# Mutations in a nanobody designed against a DUF6869 domain-containing protein

The target, a DUF6869 domain-containing protein from Falsigemmobacter: MSSVIPRTLVATVLGVAPEALPPGDLPVGRLAARLLTFLSESFASEGASPHPEAWTFALYGTLVSDHPELALATLLEMTAQITRFEEAELIASGPLDEFLNAGSAPALLPRIEAAAQASPRFAFLLSGVSPEGSAGTPFWKAIRALGAAAPEPDDLEG

The starting nanobody, numbered sequentially rather than by an antibody scheme: QVQLVESGGGLVQPGGSLRLSCAASGSLSSNAIVGWYRQAPGEQRESVASMLGNLGADYADSVKGRFTISRDNAKNTVALQMNSLKPEDTAVYYCHAFDLRLGEVNHYWGQGTQVTVSS

Folding the sequences together gives this model.
């Protein structure tokens, strides 16, 4: 599992030459932190407004479709970084919803299961997401089982 | 598109209870964050409660233990049960939904319903 997003992929999403970006690949932890900022500030704005970190949501969407293991790594980093219950809701409502309801997600089920076993927070977040299509698939039955076993976290404020 | 319509507001004595309801029409995601805000005269609008599915709910400190948010996805409704009401709870209450889609941020607001807590 890679801990970086290739510089060239970031450049493509931003519509710039790679040389216009800082040198080096984008660490997943930095993407996670900026995406969390985007989500939190977009929610707090109470109305639509351009956000300087909006590119993080676009990049994440590309990861979901084209590099789903990096999307999962980003989710796990976000899950580890949050301190407030509102942030858990934002992950579940946005990036986790997008990931679990993407066509690429079922192939990653073993990795999702391993992540849920290693992270009670991540397992809890799974419980918050509903399928956009059929709930009866083997994938969604597995997701519900992982979420149903998860205790509510006691280390988030709010 | 999504429309939110509140009901259940009114006049109530201190210590009383009200139940607000919000009907969502259109294609609101079941994964949207739903909530209630309120605005008292001369004040800024403030968050009261929010929730997402089975994750549970987040409440303003001033209402914890007295208010309960709930959602019925089958009926496409959001409710706020308000108990032990105080004069300080007097406000217009707004239903809110925050719906994230790939590349888009959407806030939906209802028109508001008046809650007045007075003897």
């Amino acid at each position: 599992m890679s801990s970086v997003i290739p510089r060239t992929l970031v450049a493509t999403v931003l519509g710039v030459a790679p040389e216009a970006l800082p040198p080096g690949d984008l660490p997943v932890g930095r993407l996670a932190a900026r995406l969390l900022t985007f989500l939190s500030e977009s929610f707090a704005s109470e109305g639509a407004s351009p956000h300087p970190e909006a590119w993080t949501f676009a990049l994440y969407g590309t990861l979901v479709s084209d590099h789903p293991e990096l999307a999962l790594a980003t989710l796990l980093e976000m899950t580890a970084q949050i301190t407030r219950f509102e942030e858990a809701e934002l992950i579940a409502s946005g990036p986790l919803d997008e990931f679990l309801n993407a066509g690429s997600a079922p192939a990653l089920l073993p990795r999702i299961e391993a992540a849920a076993q290693a992270s009670p927070r991540f397992a809890f977040l799974l419980s918050g997401v509903s399928p956009e299509g059929s709930a009866g698939t083997p994938f969604w039955k597995a997701i519900r089982a992982l979420g149903a076993a998860a205790p509510e976290p006691d280390d988030l404020e709010g | 598109q999504v429309q939110l319509v509140e009901s259940g507001g009114g006049l109530v004595q201190p210590g009383g209870s009200l139940r607000l309801s919000c009907a969502a029409s259109g294609s609101l995601s079941s994964n949207a964050i739903v909530g209630w805000y309120r605005q008292a005269p001369g004040e800024q609008r403030e968050s009261v409660a929010s929730m997402l599915g089975n994750l549970g709910a987040d409440y303003a400190d001033s209402v914890k233990g007295r208010f309960t948010i709930s959602r019925d996805n089958a009926k496409n409704t959001v409710a706020l049960q308000m108990n032990s009401l105080k004069p300080e709870d007097t406000a217009v209450y707004y239903c809110h939904a925050f719906d994230l889609r790939l590349g888009e941020v959407n806030h939906y607001w209802g028109q508001g319903t008046q809650v007045t807590v007075s003897s």

All structures and binding outcomes described here were computed, and none was measured.

## Round 1: R101W and V105L

In the starting design, the first reference, CDR3 residue Arg101 had no steady contact, while Val105 rested against target Phe38 and Ser42. The R101W/V105L variant was predicted to associate far less readily than the reference. No reliable pose emerged, leaving the cause unclear.

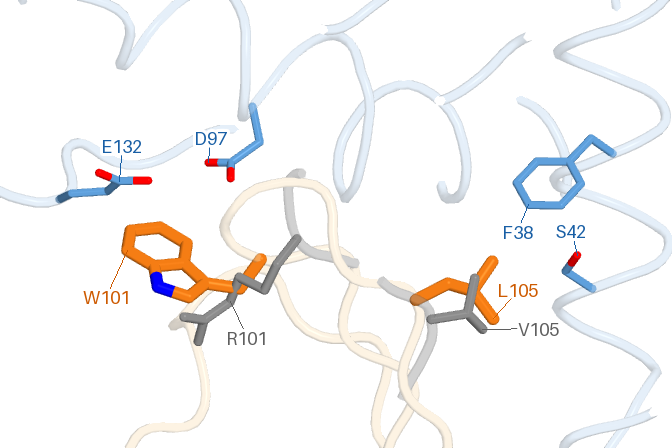
V105L and R101W near target Phe38, Ser42, Asp97 and Glu132, with old side chains in gray, new ones in orange and target residues in blue. Each close-up shows one of several predicted models, with close polar atoms joined by dashes; a bond that most other predictions lack is treated as absent in the text.

## Round 2: N31T and S50L

Asn31 in CDR1 hydrogen-bonded to target Ser93, Asp97 and the Ser130 backbone, whereas Ser50 in CDR2 only grazed target Glu89. The change was predicted to hurt binding severely. Leu50 reached target Phe43, but Thr31 made only glancing contacts, perhaps being too short to replace the amide.

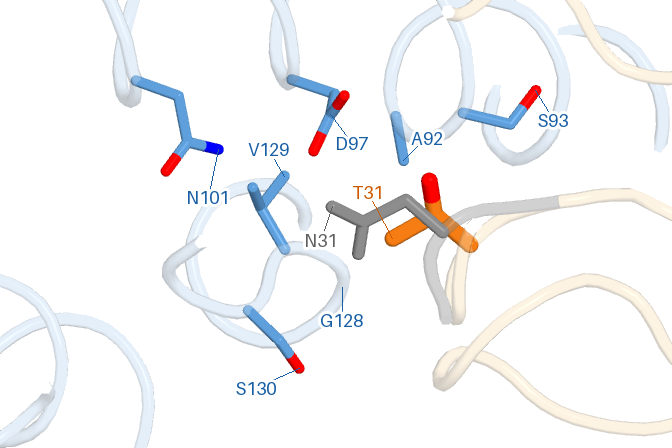
N31T beside target Ser93, Asp97, Val129 and Ser130.

## Round 3: N31I, S50N and L100K

The same hydrogen-bonding Asn31 and peripheral Ser50 were replaced along with CDR3's Leu100, which lay against target Leu39, Phe57 and Gly94. Given these mutations, the variant was expected to fall far short of the reference. Its placement was uncertain, but removing an amide and bringing charge to a nonpolar patch were both plausible costs.

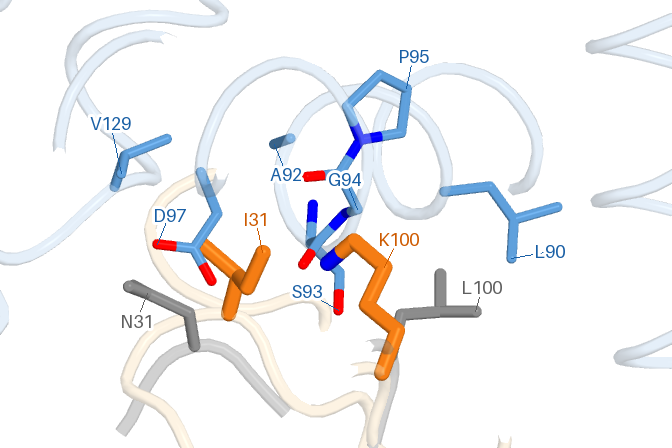
L100K and N31I, overlaid on the earlier design's pose, near target Leu90, Ser93, Gly94 and Asp97.

## Round 4: I33T and H107L

Ile33 in CDR1 contacted target Phe43, Glu89, Leu90 and Ser93. His107 in CDR3 hydrogen-bonded to the target's Ser42 backbone and touched its Phe43, Glu46 and Gly47. The variant was modelled as associating much less readily than the reference. It had no dependable pose, though lost nonpolar bulk at 33 or lost hydrogen bonding at 107 may have mattered.

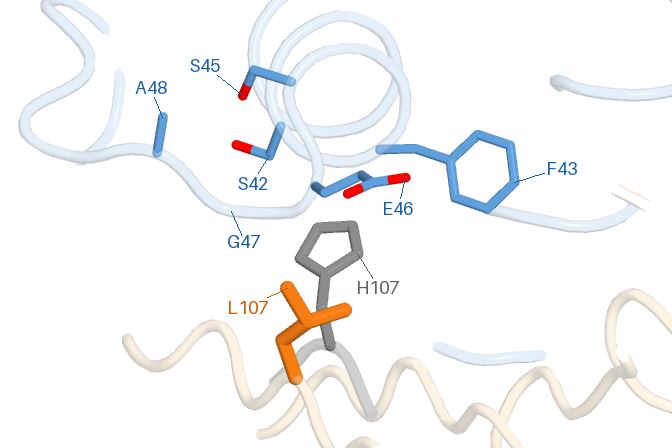
H107L beside target Ser42, Phe43, Glu46 and Gly47.

## Round 5: D58N and H107Y

Asp58 in CDR2 sat near the like-charged target Glu89, and His107 lay against target Ser42 and Phe43. The change was predicted to hurt binding. Asn58 hydrogen-bonded to Glu89, and Tyr107 kept the Ser42 bond but left Phe43. Framework Arg45 also lost its salt bridge to target Glu46, so the losses may have outweighed the relieved repulsion.

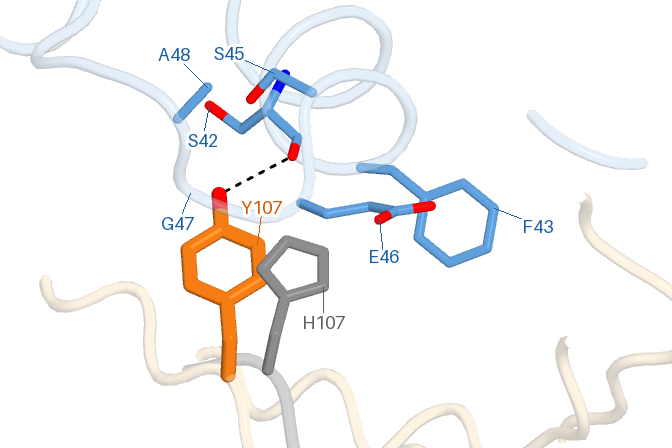
H107Y beside target Ser42, Phe43, Glu46 and Gly47.

## Round 6: N31H and F98N

Asn31 bonded to target Asp97 and Ser130, while Phe98 in CDR3 nestled against target Ser42, Phe43 and Leu90. Given N31H and F98N, binding was expected to fall well below the reference. No credible pose was found, although a small amide seemed a poor match for that nonpolar surface.

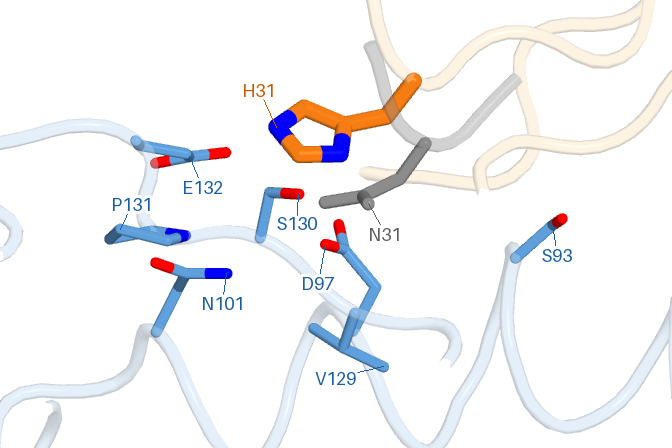
N31H among target Ser93, Asp97, Ser130 and Glu132.

## Round 7: S30N and L100F

Ser30 in CDR1 brushed target Ser130, and Leu100 covered target Leu39, Phe57 and Gly94. The variant was predicted to associate less readily than the reference. Asn30 hydrogen-bonded to target Pro131 and Glu132, and Phe100 kept leucine's partners while adding target Ser93. These gains did not explain the decline.

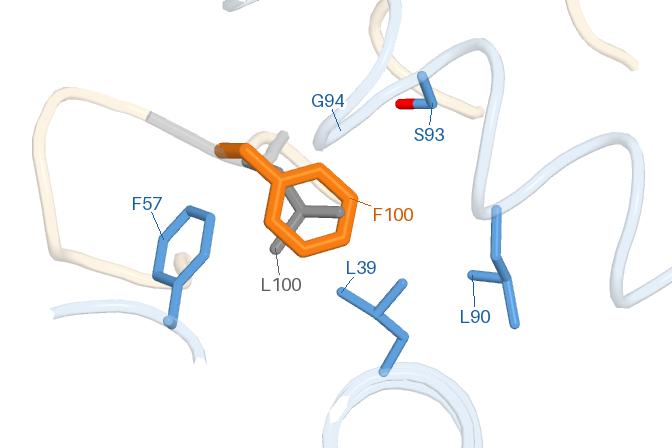
L100F beside target Leu39, Phe57, Ser93 and Gly94.

## Round 8: S30N, L52A and N54R

Ser30 made only its light contact with target Ser130. In CDR2, Leu52 touched target Glu89, Ala92 and Ser93, and Asn54 skimmed target Ser127. The change was predicted to help binding, and all three mutations entered the new reference.

Ala52 retained only Glu89. Arg54 hydrogen-bonded to the target backbone at Ser127 and Gly128, despite lying near the positive target Arg144. Asn30 again engaged target Pro131 and Glu132, while binder Ser29 and Asn31 also bonded to Glu132. This wider polar network probably contributed. Its CDR1 portion had largely appeared in round 7, suggesting that L100F was the liability there.

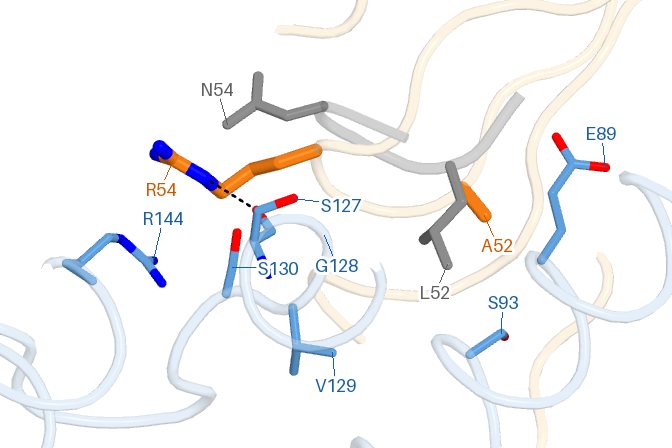
N54R and L52A near target Glu89, Ser127, Gly128 and Arg144.

## Round 9: N30F, F98I and R101I

Asn30 bonded to target Pro131 and Glu132, Phe98 met target Ser42, Phe43 and Leu90, and Arg101 had no stable partner. Given these mutations, the variant was expected to trail the reference by a wide margin. Phe30 lost the Pro131 bond, Ile101 merely grazed target Phe57, and Ile98 kept only Phe43. Hydrophobicity alone apparently could not replace the ring at 98.

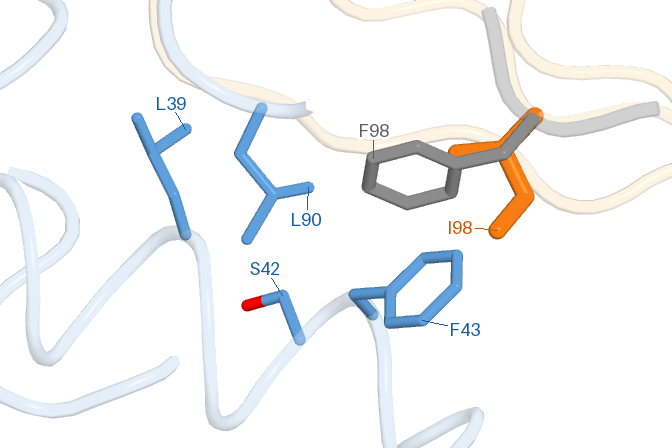
F98I beside target Leu39, Ser42, Phe43 and Leu90.

## Round 10: S29Y, N31Y and R54K

Ser29 and Asn31 both hydrogen-bonded to target Asp97 and Glu132, while Arg54 held the target backbone at Ser127 and Gly128. The variant was predicted to associate far less readily than the reference. Tyr29 made no lasting contact, Tyr31 bonded to target Ser130 but neither acid, and Lys54 scarcely touched the surface. The polar network seemed to need more than bulk or charge.

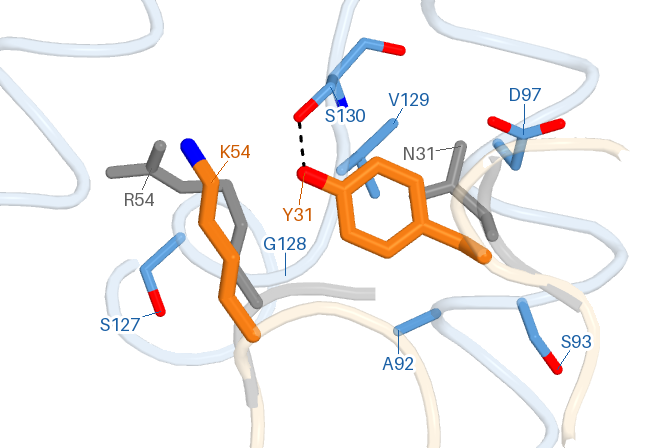
N31Y and R54K near target Asp97, Ser127, Gly128 and Ser130.

## Round 11: S29G and N31H

These mutations again replaced Ser29 and Asn31, the partners of target Asp97 and Glu132. The change was predicted to weaken binding. Gly29 lost contact, His31 touched Asp97 without bonding to it, and binder Asn30 lost its hydrogen bonds too, suggesting that these neighbours supported one another.

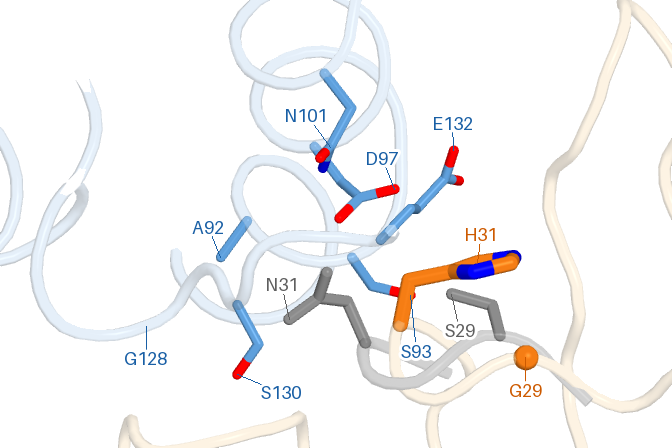
N31H and S29G near target Ser93, Asp97, Ser130 and Glu132.

## Round 12: N31D, L100I and G103P

Asn31 bonded to target Asp97, Leu100 lay on target Leu39, Phe57 and Gly94, and Gly103 in CDR3 brushed Phe57. Given these mutations, the variant was expected to fall far short of the reference. Ile100 traded Gly94 for target Phe38, and Pro103 made no steady contact. Asp31 faced Asp97 with like charge, and binder Ser29 and Asn30 released target Glu132, probably outweighing a new salt bridge from binder Arg101 to Asp97.

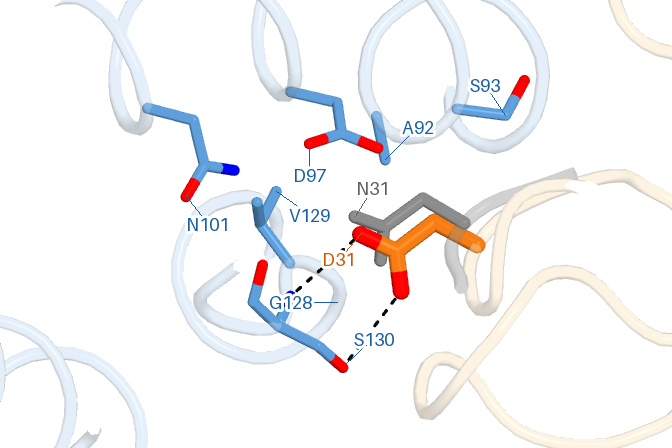
N31D beside target Ser93, Asp97, Val129 and Ser130.

## Round 13: G56R and F98D

Gly56 in CDR2 lightly touched target Phe85 and Glu89, while Phe98 covered target Ser42, Phe43 and Leu90. The variant was modelled as associating much less readily than the reference. Arg56 reached target Phe85 and Gly158, but Asp98 kept only Phe43, and binder Ile33 left target Glu89 and Leu90. Removing the ring probably loosened this nonpolar cluster.

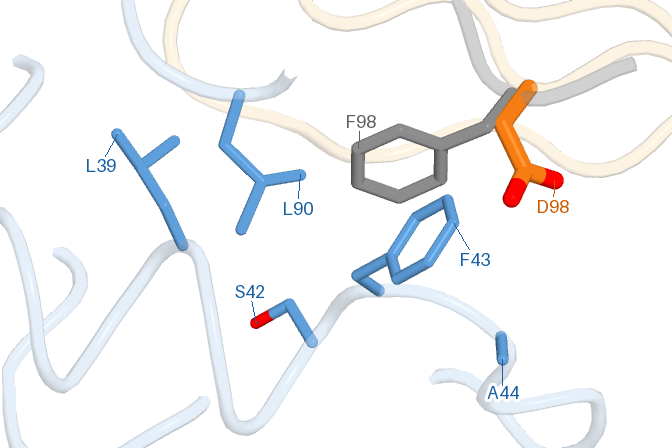
F98D beside target Leu39, Ser42, Phe43 and Leu90.

## Round 14: N30V and L100V

Asn30 bonded to target Pro131 and Glu132, and Leu100 spanned target Leu39, Phe57 and Gly94. The change was predicted to be roughly neutral for binding and was not retained. Val30 kept the main-chain bond to Glu132 and rested on target Ser130, while Val100 touched only Phe57. Either both positions tolerated valine or the effects cancelled.

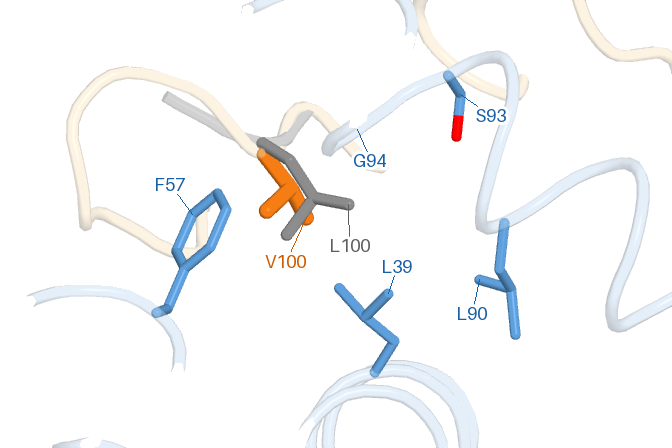
L100V beside target Leu39, Phe57 and Gly94.

## Round 15: N30R and N31D

Asn30 engaged target Pro131 and Glu132, and Asn31 bonded to target Asp97, Ser130 and Glu132. Given N30R and N31D, the variant was expected to fall short of the reference. Arg30 formed salt bridges with both acids, but Asp31 sat close to Asp97 and binder Ser29 lost its bonds. The added positive charge may have compensated only in part.

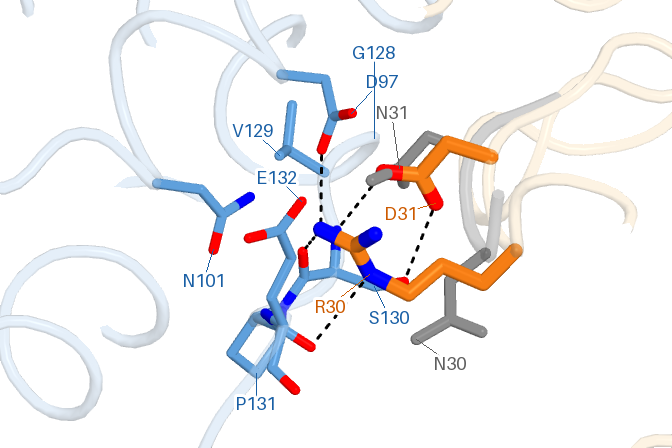
N31D and N30R near target Asp97, Ser130, Pro131 and Glu132.

## Round 16: L55F and L102D

Leu55 in CDR2 lay against target Glu89, Ala92, Phe124 and Gly128, whereas Leu102 in CDR3 had no steady contact. The variant was predicted to associate more readily than the reference and replaced it. Phe55 kept those partners and added target Leu125, while Asp102 remained unengaged. Fuller packing by the ring was the likelier cause, although it was not tested alone.

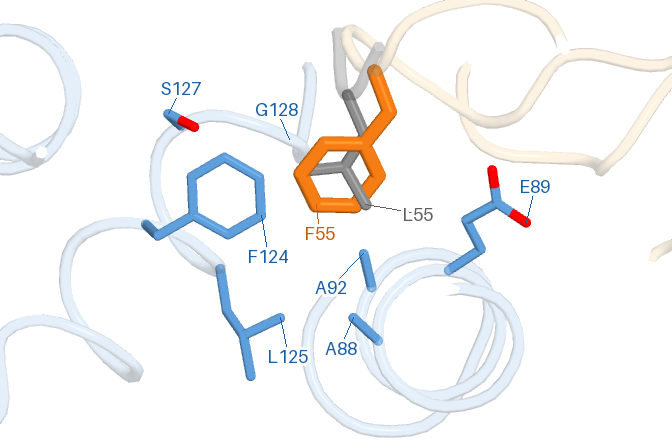
L55F among target Glu89, Ala92, Phe124, Leu125 and Gly128.

## Round 17: G56P and D58R

Gly56 only grazed target Glu89, and Asp58 lay near that same acid. The change was predicted to help binding, and both mutations were kept. Arg58 formed a salt bridge with Glu89 and lay along target Phe85 and Glu86, plausibly turning repulsion into attraction. Pro56 made only faint contacts but may have stiffened CDR2.

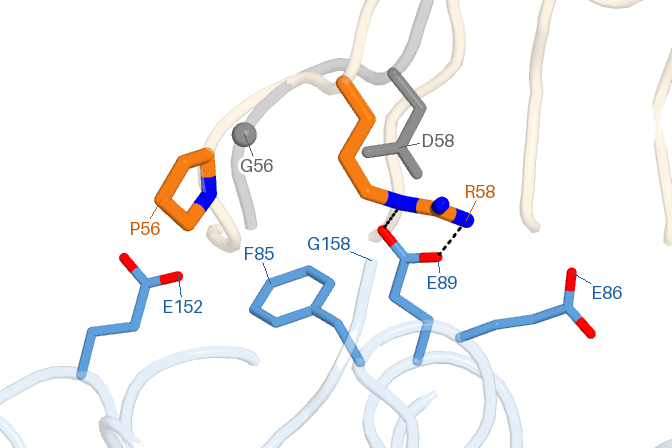
D58R and G56P near target Phe85, Glu86, Glu89 and Glu152.

## The final design

The best design carried S30N, L52A, N54R, L55F, G56P, D58R and L102D. It had a confidently modelled interface and was predicted to bind far better than the starting nanobody.

Final sequence: QVQLVESGGGLVQPGGSLRLSCAASGSLSNNAIVGWYRQAPGEQRESVASMAGRFPARYADSVKGRFTISRDNAKNTVALQMNSLKPEDTAVYYCHAFDLRDGEVNHYWGQGTQVTVSS

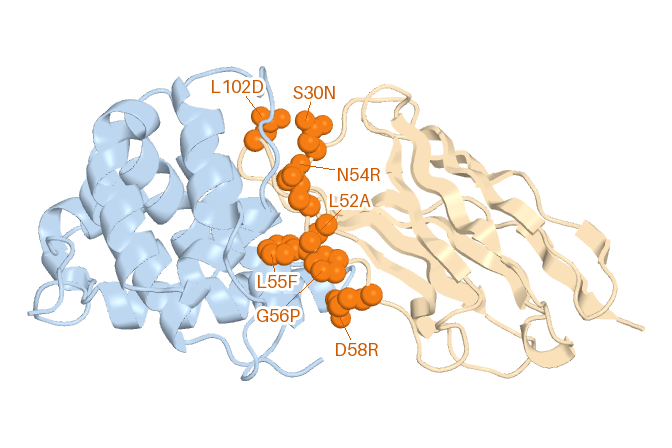
The final complex, with the target in pale blue, the binder in pale orange and the side chains that differ from the start as orange spheres.

## What the target wants from a binder

Because mutations were always combined, these preferences are inferences. The predictions favored small, neutral hydrogen-bonding side chains in CDR1, with Ser29 and Asn31 facing target Asp97 and Glu132. Binder position 30 appeared to accept asparagine or valine.

On the target's nonpolar surface around Leu39, Phe43, Phe57 and Leu90, they favored Ile33, an aromatic ring at 98 and an aliphatic residue at 100. Binder Val105, His107 and Arg45 bordered this patch at target Phe38, Ser42 and Glu46. In CDR2, they favored Arg54 along the target's Gly128 backbone, Phe55 against its Phe124 and Leu125, and positive charge at 58 opposite its Glu89.

Every variant that replaced binder Asn31, Phe98 or His107 was predicted to bind worse. The predictions thus argued against disturbing these residues, and especially against placing an acid beside target Asp97 or polar side chains in the nonpolar patch.